Researcher: The target is a DUF2508 domain-containing protein from Eubacteriales: MESVLKLLQRTDCAAEKKEVEKEKLLSEIKHISRMLAYNECWFQTECDSDLIDACIYQREELQARYRYLMGLAKQYGVSCAAF

The starting design is a 94-residue minibinder: NKEEKSSEKFKKIIKKLSALKNSFKRKGFKLAADFFEKLINNADEKDLKKEEKELKKFYSESEKKAEDSPEAEKEFDLLKSFYELLVSEIREAQ

In silico complex, binder last:
Amino acid sequence: MESVLKLLQRTDCAAEKKEVEKEKLLSEIKHISRMLAYNECWFQTECDSDLIDACIYQREELQARYRYLMGLAKQYGVSCAAF
Amino acid sequence: NKEEKSSEKFKKIIKKLSALKNSFKRKGFKLAADFFEKLINNADEKDLKKEEKELKKFYSESEKKAEDSPEAEKEFDLLKSFYELLVSEIREAQ
């Protein structure tokens, strides 16, 4: 009985840890999405040639981070299918 | 002043198209850079419907080409990231 309870606790803890890691990843993706939304507003309102260039560079950087995070989210989804 | 406001919107679009052309040039995406240069050179302040149509056509062609190579995919990905913003800007100026 104690061994079974200990095993169940470890299984629950491992499942909770994976869920926390997915929540942290999803939170980071949401953060990048908000920055992309801000960048969209900046692009639409900006009129200075140098600042338009800066806006485009920022969007390129954000898109690269977004692709990386989405790739991790895909891997976590496959890993979480383990039963 | 409607005429001045429309002219400012057109100048703003040209600035943004030029900045994007330079971005494609820096990354070596020649097809997109050449397309945006043609788009700028042919832009008509009084009628941007042709420009919107050409952008949509190029987007579709670039999407198909993305299947052919990793370089074409990277070029399309950059185009895709700005596509909706550009379409919106062009429609706003009409």
């Amino acid at each position: 009985m104690e061994s079974v309870l200990k095993l169940l606790q470890r299984t629950d803890c491992a499942a909770e840890k994976k869920e926390v890691e997915k929540e942290k990843l999803l939170s980071e993706i949401k953060h990048i999405s908000r920055m992309l939304a801000y960048n969209e507003c900046w692009f639409q309102t900006e009129c200075d040639s140098d600042l338009i260039d800066a806006c485009i560079y920022q969007r390129e950087e954000l898109q690269a981070r977004y692709r990386y995070l989405m790739g991790l989210a895909k891997q976590y989804g496959v890993s979480c299918a383990a039963f | 002043n409607k005429e001045e406001k429309s002219s400012e919107k057109f100048k703003k679009i040209i600035k943004k198209l030029s900045a994007l052309k330079n971005s494609f040039k820096r990354k070596g995406f020649k097809l997109a850079a050449d397309f945006f240069e043609k788009l700028i050179n042919n832009a008509d302040e009084k009628d941007l419907k042709k420009e919107e149509k050409e952008l949509k056509k190029f987007y579709s062609e670039s999407e198909k080409k993305a299947e052919d190579s990793p370089e074409a995919e990277k070029e399309f990905d950059l185009l895709k990231s700005f596509y909706e913003l550009l379409v919106s800007e062009i429609r706003e100026a009409q």

Modeller: All structures and effects on binding here come from computation, not experiment.

Researcher: Should the binder replacement Lys27Arg, in helix 1, go into affinity maturation?

Modeller: It is optional; predicted binding is about the same. Lys27 rests against target Glu60 and forms a salt bridge with it. Arginine keeps the bridge without the packing, which suggests that either positive side chain serves. Lys27 stays.

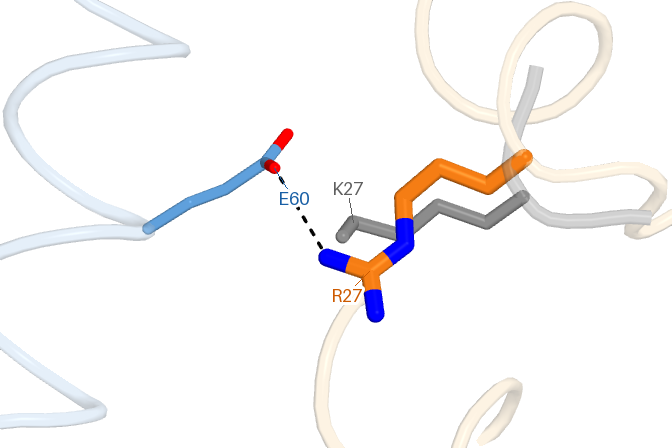
Lys27Arg beside target Glu60, with the old side chain gray, the new one orange and the target's residues blue. Throughout, dashed lines are the polar contacts of just the one model drawn; a bond that most other predictions lack is treated as absent in the text.

Researcher: Is Leu20His, also in helix 1, deleterious to binding?

Modeller: Yes, it is predicted to be severely so. Leu20 packs against target Ile56, whereas the histidine candidate cannot be placed reliably, so its contacts are unknown. A polar ring probably suits that hydrophobic spot poorly. Leu20 stays.

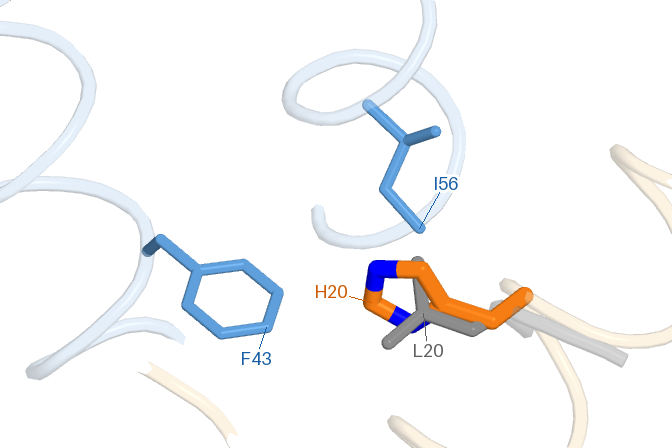
Leu20His with target Phe43 and Ile56.

Researcher: Would Ser81Asp, in the binder's helix 4, help or hurt the interaction?

Modeller: Neither, really, in the prediction. Both residues hydrogen-bond through their backbone to target Arg59 and lie against target Gln63. Aspartate adds a salt bridge to target Arg67 with no evident net benefit, so Ser81 remains.

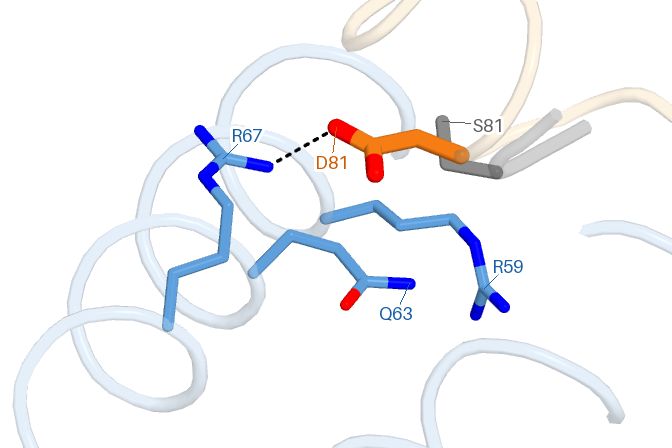
Ser81Asp with target Arg59, Gln63 and Arg67.

Researcher: Leu85Ile, in that same helix: good idea or bad idea?

Modeller: Good idea; predicted affinity rises. Leucine packs against target Glu40 and Phe43, and isoleucine reaches target Gln44 too. Binder Lys74 now meets target Arg67, despite their like charges, and the backbone of binder Asp77 bonds to target Gln63, while binder Ser81 loses its backbone bond to target Arg59. Branching nearer the backbone may seat the helix differently. This becomes the best design so far.

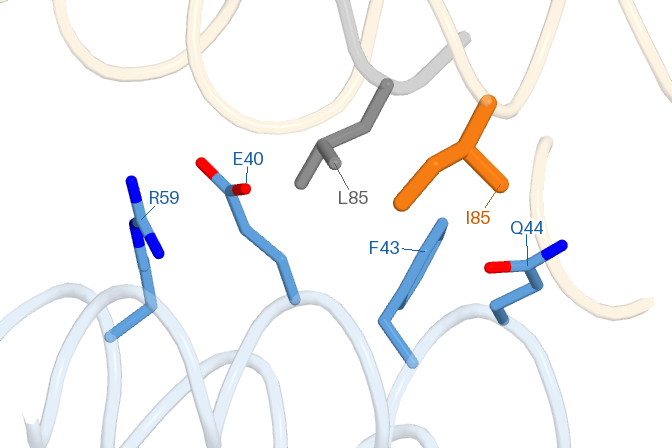
Leu85Ile with target Glu40, Phe43, Gln44 and Arg59.

Researcher: How would you characterise the impact of Lys74Arg on the bound state?

Modeller: The modelled bound state is stabilised. Both binder side chains pack against target Arg67 and put a positive charge near it, so the contacts don't explain the gain. Arginines can stack their flat guanidinium groups, which is one possibility. Arg74 is carried forward.

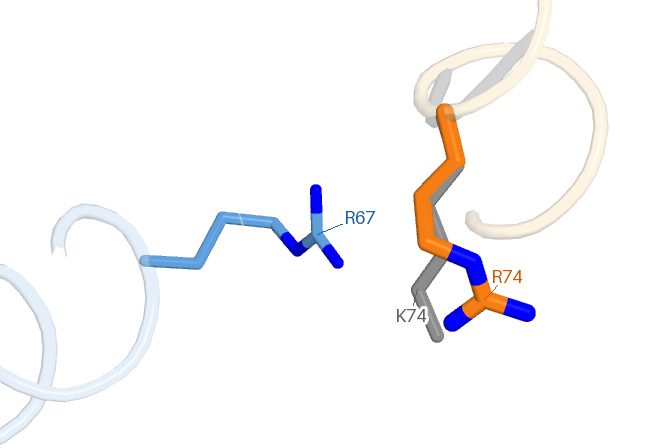
Lys74Arg with target Arg67.

Researcher: Does Glu89Ala, further along helix 4, belong in affinity maturation?

Modeller: No; it is predicted to undermine binding badly. Either residue only grazes target Gln44, so the effect seems indirect. Binder Arg74 stops packing against target Arg67, and binder Asp77 loses its bond to target Gln63. Binder Ser81 switches from side chain to backbone in bonding to target Arg59. Glutamate may help position the helix, and it stays.

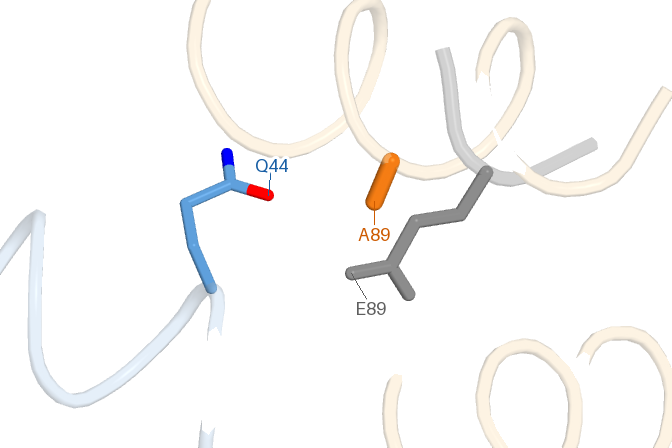
Glu89Ala with target Gln44.

Researcher: Is Phe82Leu, in helix 4, harmful to binding?

Modeller: No, it is computed to be neutral. Leucine fits against target Phe43 and Arg59 as phenylalanine does, suggesting that hydrophobic bulk matters more than aromaticity. Nearby, binder Asp77 gains a salt bridge to target Arg67, and binder Leu78 takes over from Ser81 in packing against target Arg59. Phe82 is retained.

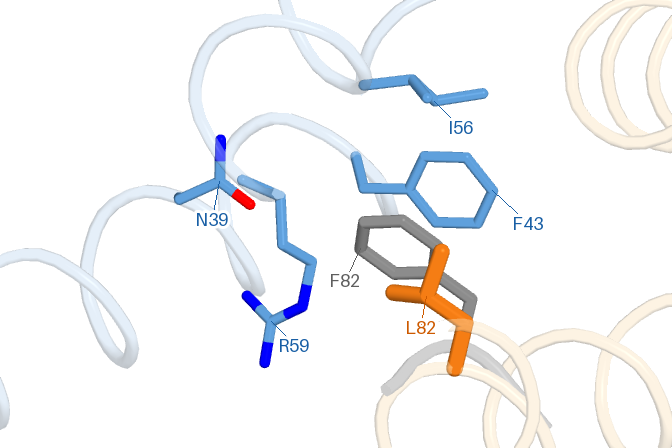
Phe82Leu with target Asn39, Phe43, Ile56 and Arg59.

Researcher: Would Lys12Leu in helix 1, together with Ser88Thr in helix 4, help or hurt?

Modeller: The pair is expected to help. Leucine sits against target Cys47 as lysine does, and neither serine nor threonine at binder position 88 touches the target consistently. A nonpolar neighbour may suit the cysteine better, but neither replacement appears alone, so the credit cannot be assigned. Both join the best design so far.

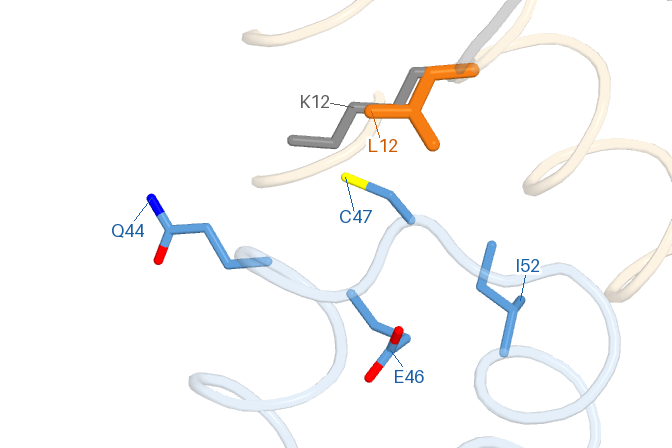
Lys12Leu with target Gln44, Glu46, Cys47 and Ile52.

Researcher: Asp77Ser, in helix 4: good or bad for binding?

Modeller: Bad; predicted binding drops. Serine keeps the backbone hydrogen bond to target Gln63 and adds one from its side chain, so the contacts don't account for the loss. Perhaps aspartate's negative charge eases the closeness of binder Arg74 and target Arg67. Asp77 stays.

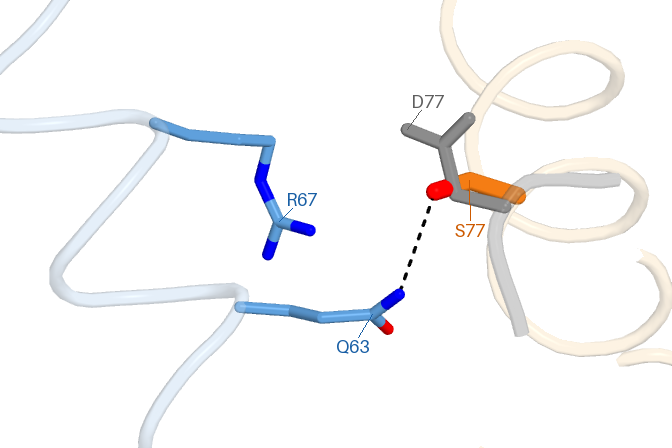
Asp77Ser with target Gln63 and Arg67.

Researcher: What does Ala19Arg, in helix 1, do to the bound state?

Modeller: It destabilises it in the model. Alanine only brushes target Ile52, Asp53 and Ile56, while arginine packs against that Ile52 and forms a salt bridge with Asp53. However, binder Asp77 and Ser81 lose their hydrogen bonds to target Gln63, and binder Leu86 leaves target Phe43. The larger residue may gain locally at the expense of helix 4. Ala19 stays.

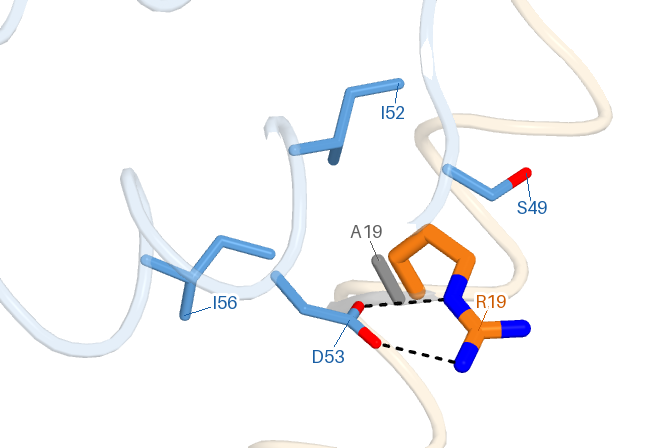
Ala19Arg with target Ser49, Ile52, Asp53 and Ile56.

Researcher: Should Ser81Asp go into affinity maturation when made on the current best design?

Modeller: No; here predicted binding falls steeply. Ser81 now uses its side chain to hydrogen-bond to target Arg59 and Gln63. Aspartate instead offers a backbone bond to that Arg59 and a salt bridge to target Arg67. Binder Arg74 and Leu86 lose their packing, and binder Asp77 its bond to target Gln63. A replacement that is neutral in the starting design seems to disrupt this newer arrangement, so Ser81 stays.

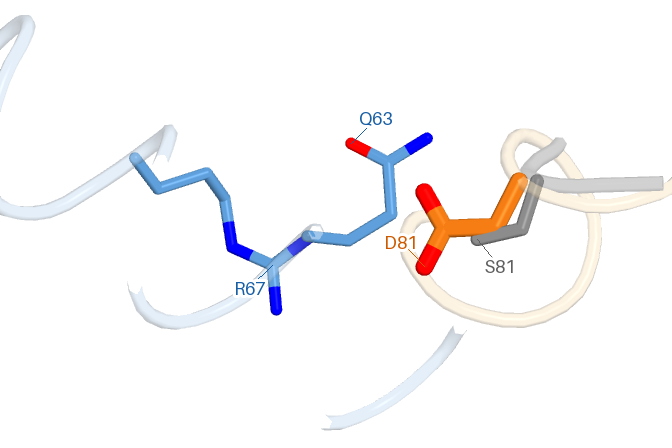
Ser81Asp with target Gln63 and Arg67, the old binder laid onto the new pose.

Researcher: Is Ser23Phe in helix 1, combined with Ser81Asp, deleterious?

Modeller: Yes, strongly, by the prediction. Phenylalanine trades serine's hydrogen bond to target Glu60 for packing against target Ile56, Tyr57 and Glu60. Binder Arg26 loses its salt bridge to that glutamate, and binder Lys27 its packing there. Binder Asp81 again lacks serine's side-chain hydrogen bonds. Both replacements may contribute, and neither is kept.

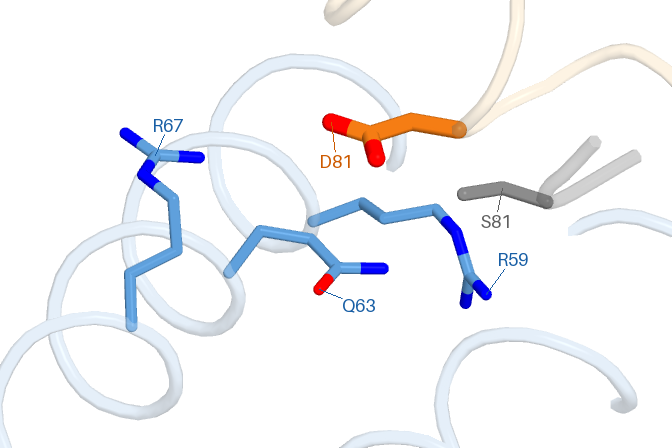
Ser81Asp with target Arg59, Gln63 and Arg67.

Researcher: Would Asp77Gln help or hurt the interaction?

Modeller: It is predicted to hurt a great deal. Aspartate's backbone bond to target Gln63 disappears, glutamine finds no lasting contact, and binder Leu86 comes away from target Phe43. Like serine, glutamine removes the negative charge, which supports the idea that charge matters here. Asp77 remains.

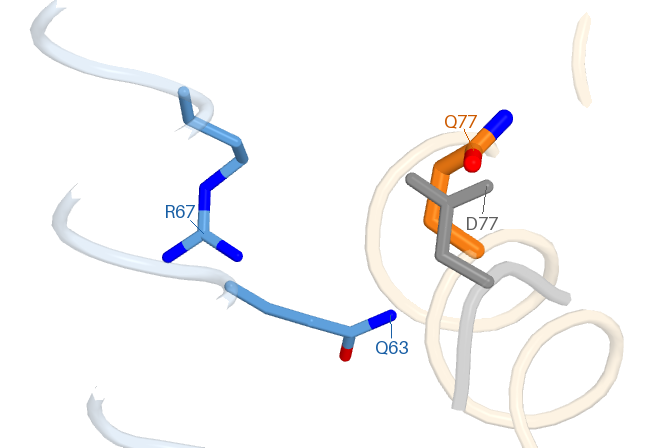
Asp77Gln with target Gln63 and Arg67.

Researcher: Ser23Phe by itself: good idea or bad idea?

Modeller: Bad idea; computed binding drops, though less than with Ser81Asp alongside. The ring again covers target Ile56, Tyr57 and Glu60, and that glutamate loses both the serine's hydrogen bond and the salt bridge from binder Arg26. Extra packing probably cannot repay depriving a charged group of polar partners. Ser23 stays.

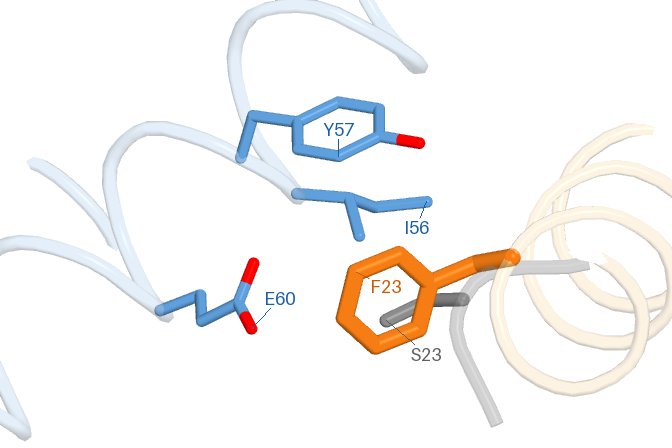
Ser23Phe with target Ile56, Tyr57 and Glu60.

Researcher: How do Ala19Arg and Ser81Asp together affect the bound state?

Modeller: The modelled complex is greatly destabilised. Binder Arg19 forms a salt bridge with target Asp53, and binder Asp81 forms one with target Arg59 while hydrogen-bonding to target Gln63. Yet binder Arg74 and Leu86 lose their packing, and binder Asp77 its backbone bond. The new charge pairs apparently don't compensate, and neither replacement is kept.

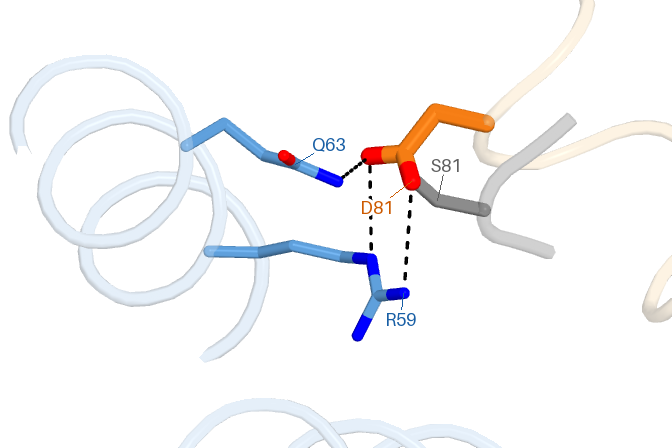
Ser81Asp with target Arg59 and Gln63.

Researcher: Is Glu73Leu, in helix 4, worth taking into affinity maturation?

Modeller: It is optional; binding is expected to hold steady. Neither residue makes a persistent contact with the target, which may explain the tolerance, although binder Ile85 slips off target Glu40. The best design so far keeps Glu73.

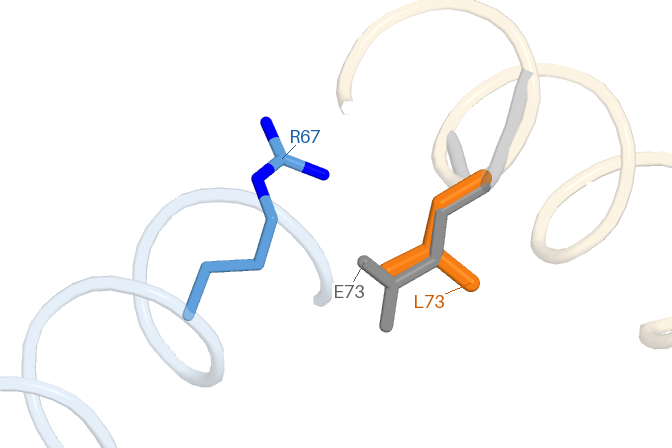
Glu73Leu with target Arg67.

Researcher: Is pairing Asp77Gln with Ser81Asp deleterious?

Modeller: Yes, the predicted loss is large. Binder Gln77 only skims target Gln63, where aspartate has a backbone bond. Binder Asp81 bonds to that glutamine and forms a salt bridge with target Arg59, but binder Lys16 loses its bond to the backbone of target Gln44, and binder Leu86 leaves target Phe43. Each replacement also fares much worse alone on this design, and neither is adopted.

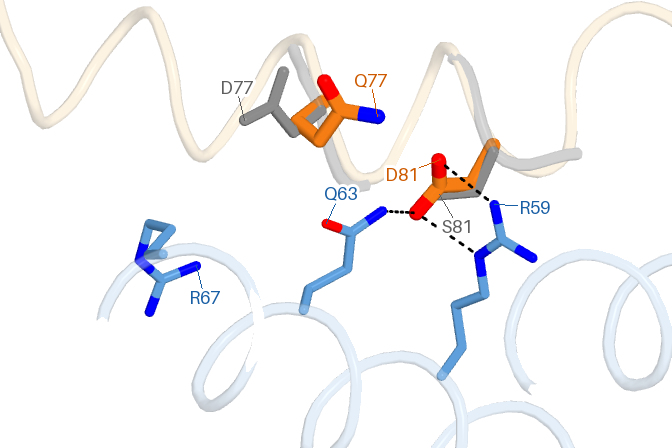
Ser81Asp and Asp77Gln with target Arg59, Gln63 and Arg67.

Researcher: Would Ser23Leu help or hurt?

Modeller: It would hurt badly, according to the prediction. Leucine leans on target Ile56 but cannot replace serine's hydrogen bond to target Glu60, which also loses its salt bridge with binder Arg26 and its packing with binder Lys27. As with phenylalanine, a hydrophobic residue seems to break up this polar cluster. Ser23 stays.

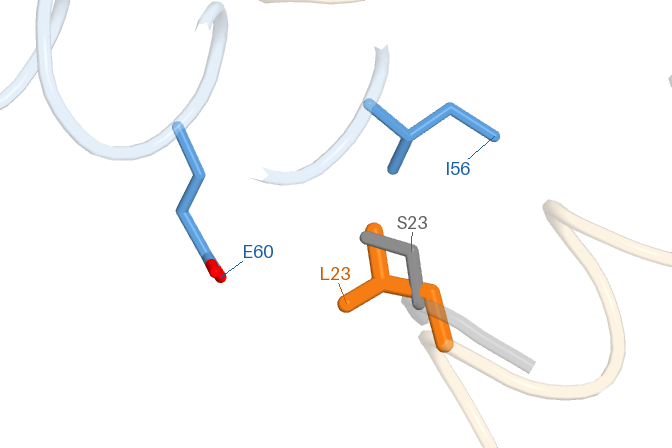
Ser23Leu with target Ile56 and Glu60.

Researcher: Which design is best overall?

Modeller: The one carrying Lys12Leu, Lys74Arg, Leu85Ile and Ser88Thr. It is predicted to bind far better than the start, with a confidently modelled interface. Its sequence is: NKEEKSSEKFKLIIKKLSALKNSFKRKGFKLAADFFEKLINNADEKDLKKEEKELKKFYSESEKKAEDSPEAEREFDLLKSFYEILVTEIREAQ

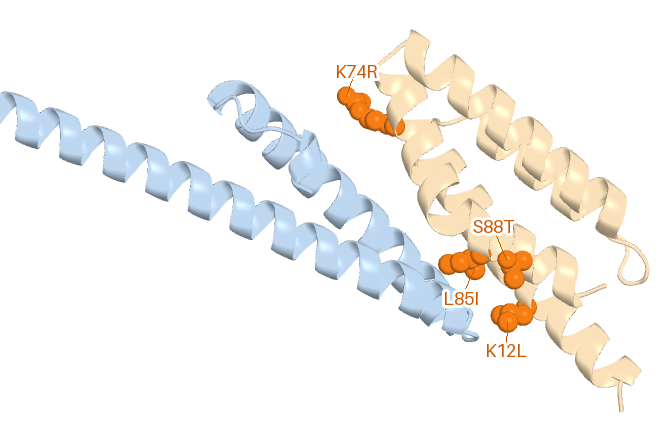
The whole final complex, with the target pale blue, the binder pale orange and the side chains that differ from the start as orange spheres.

Researcher: What does this target want from a binder?

Modeller: The predictions favour hydrophobic side chains over target Phe43 and Ile56. Binder Leu20 covers the isoleucine, while binder Ile85, Leu86 and either phenylalanine or leucine at 82 surround the phenylalanine. Binder Lys15 and Lys16, never varied, bond to the target's backbone, and binder Leu12 against target Cys47 is favoured in company with Thr88.

The polar patches appear to prefer small hydrogen-bonding partners: binder Ser23 at target Glu60, supported by binder Arg26 and a positive residue at 27, and binder Ser81 at target Arg59 and Gln63. The predictions also favour binder Arg74 against target Arg67, and keeping the binder's acidic Asp77 and Glu89.

On the binder, they argue against histidine at 20, bulky hydrophobic residues at 23, arginine at 19 and, in the improved design, aspartate at 81. Those last two add salt bridges, but the predictions favour preserving the existing contacts along helix 4.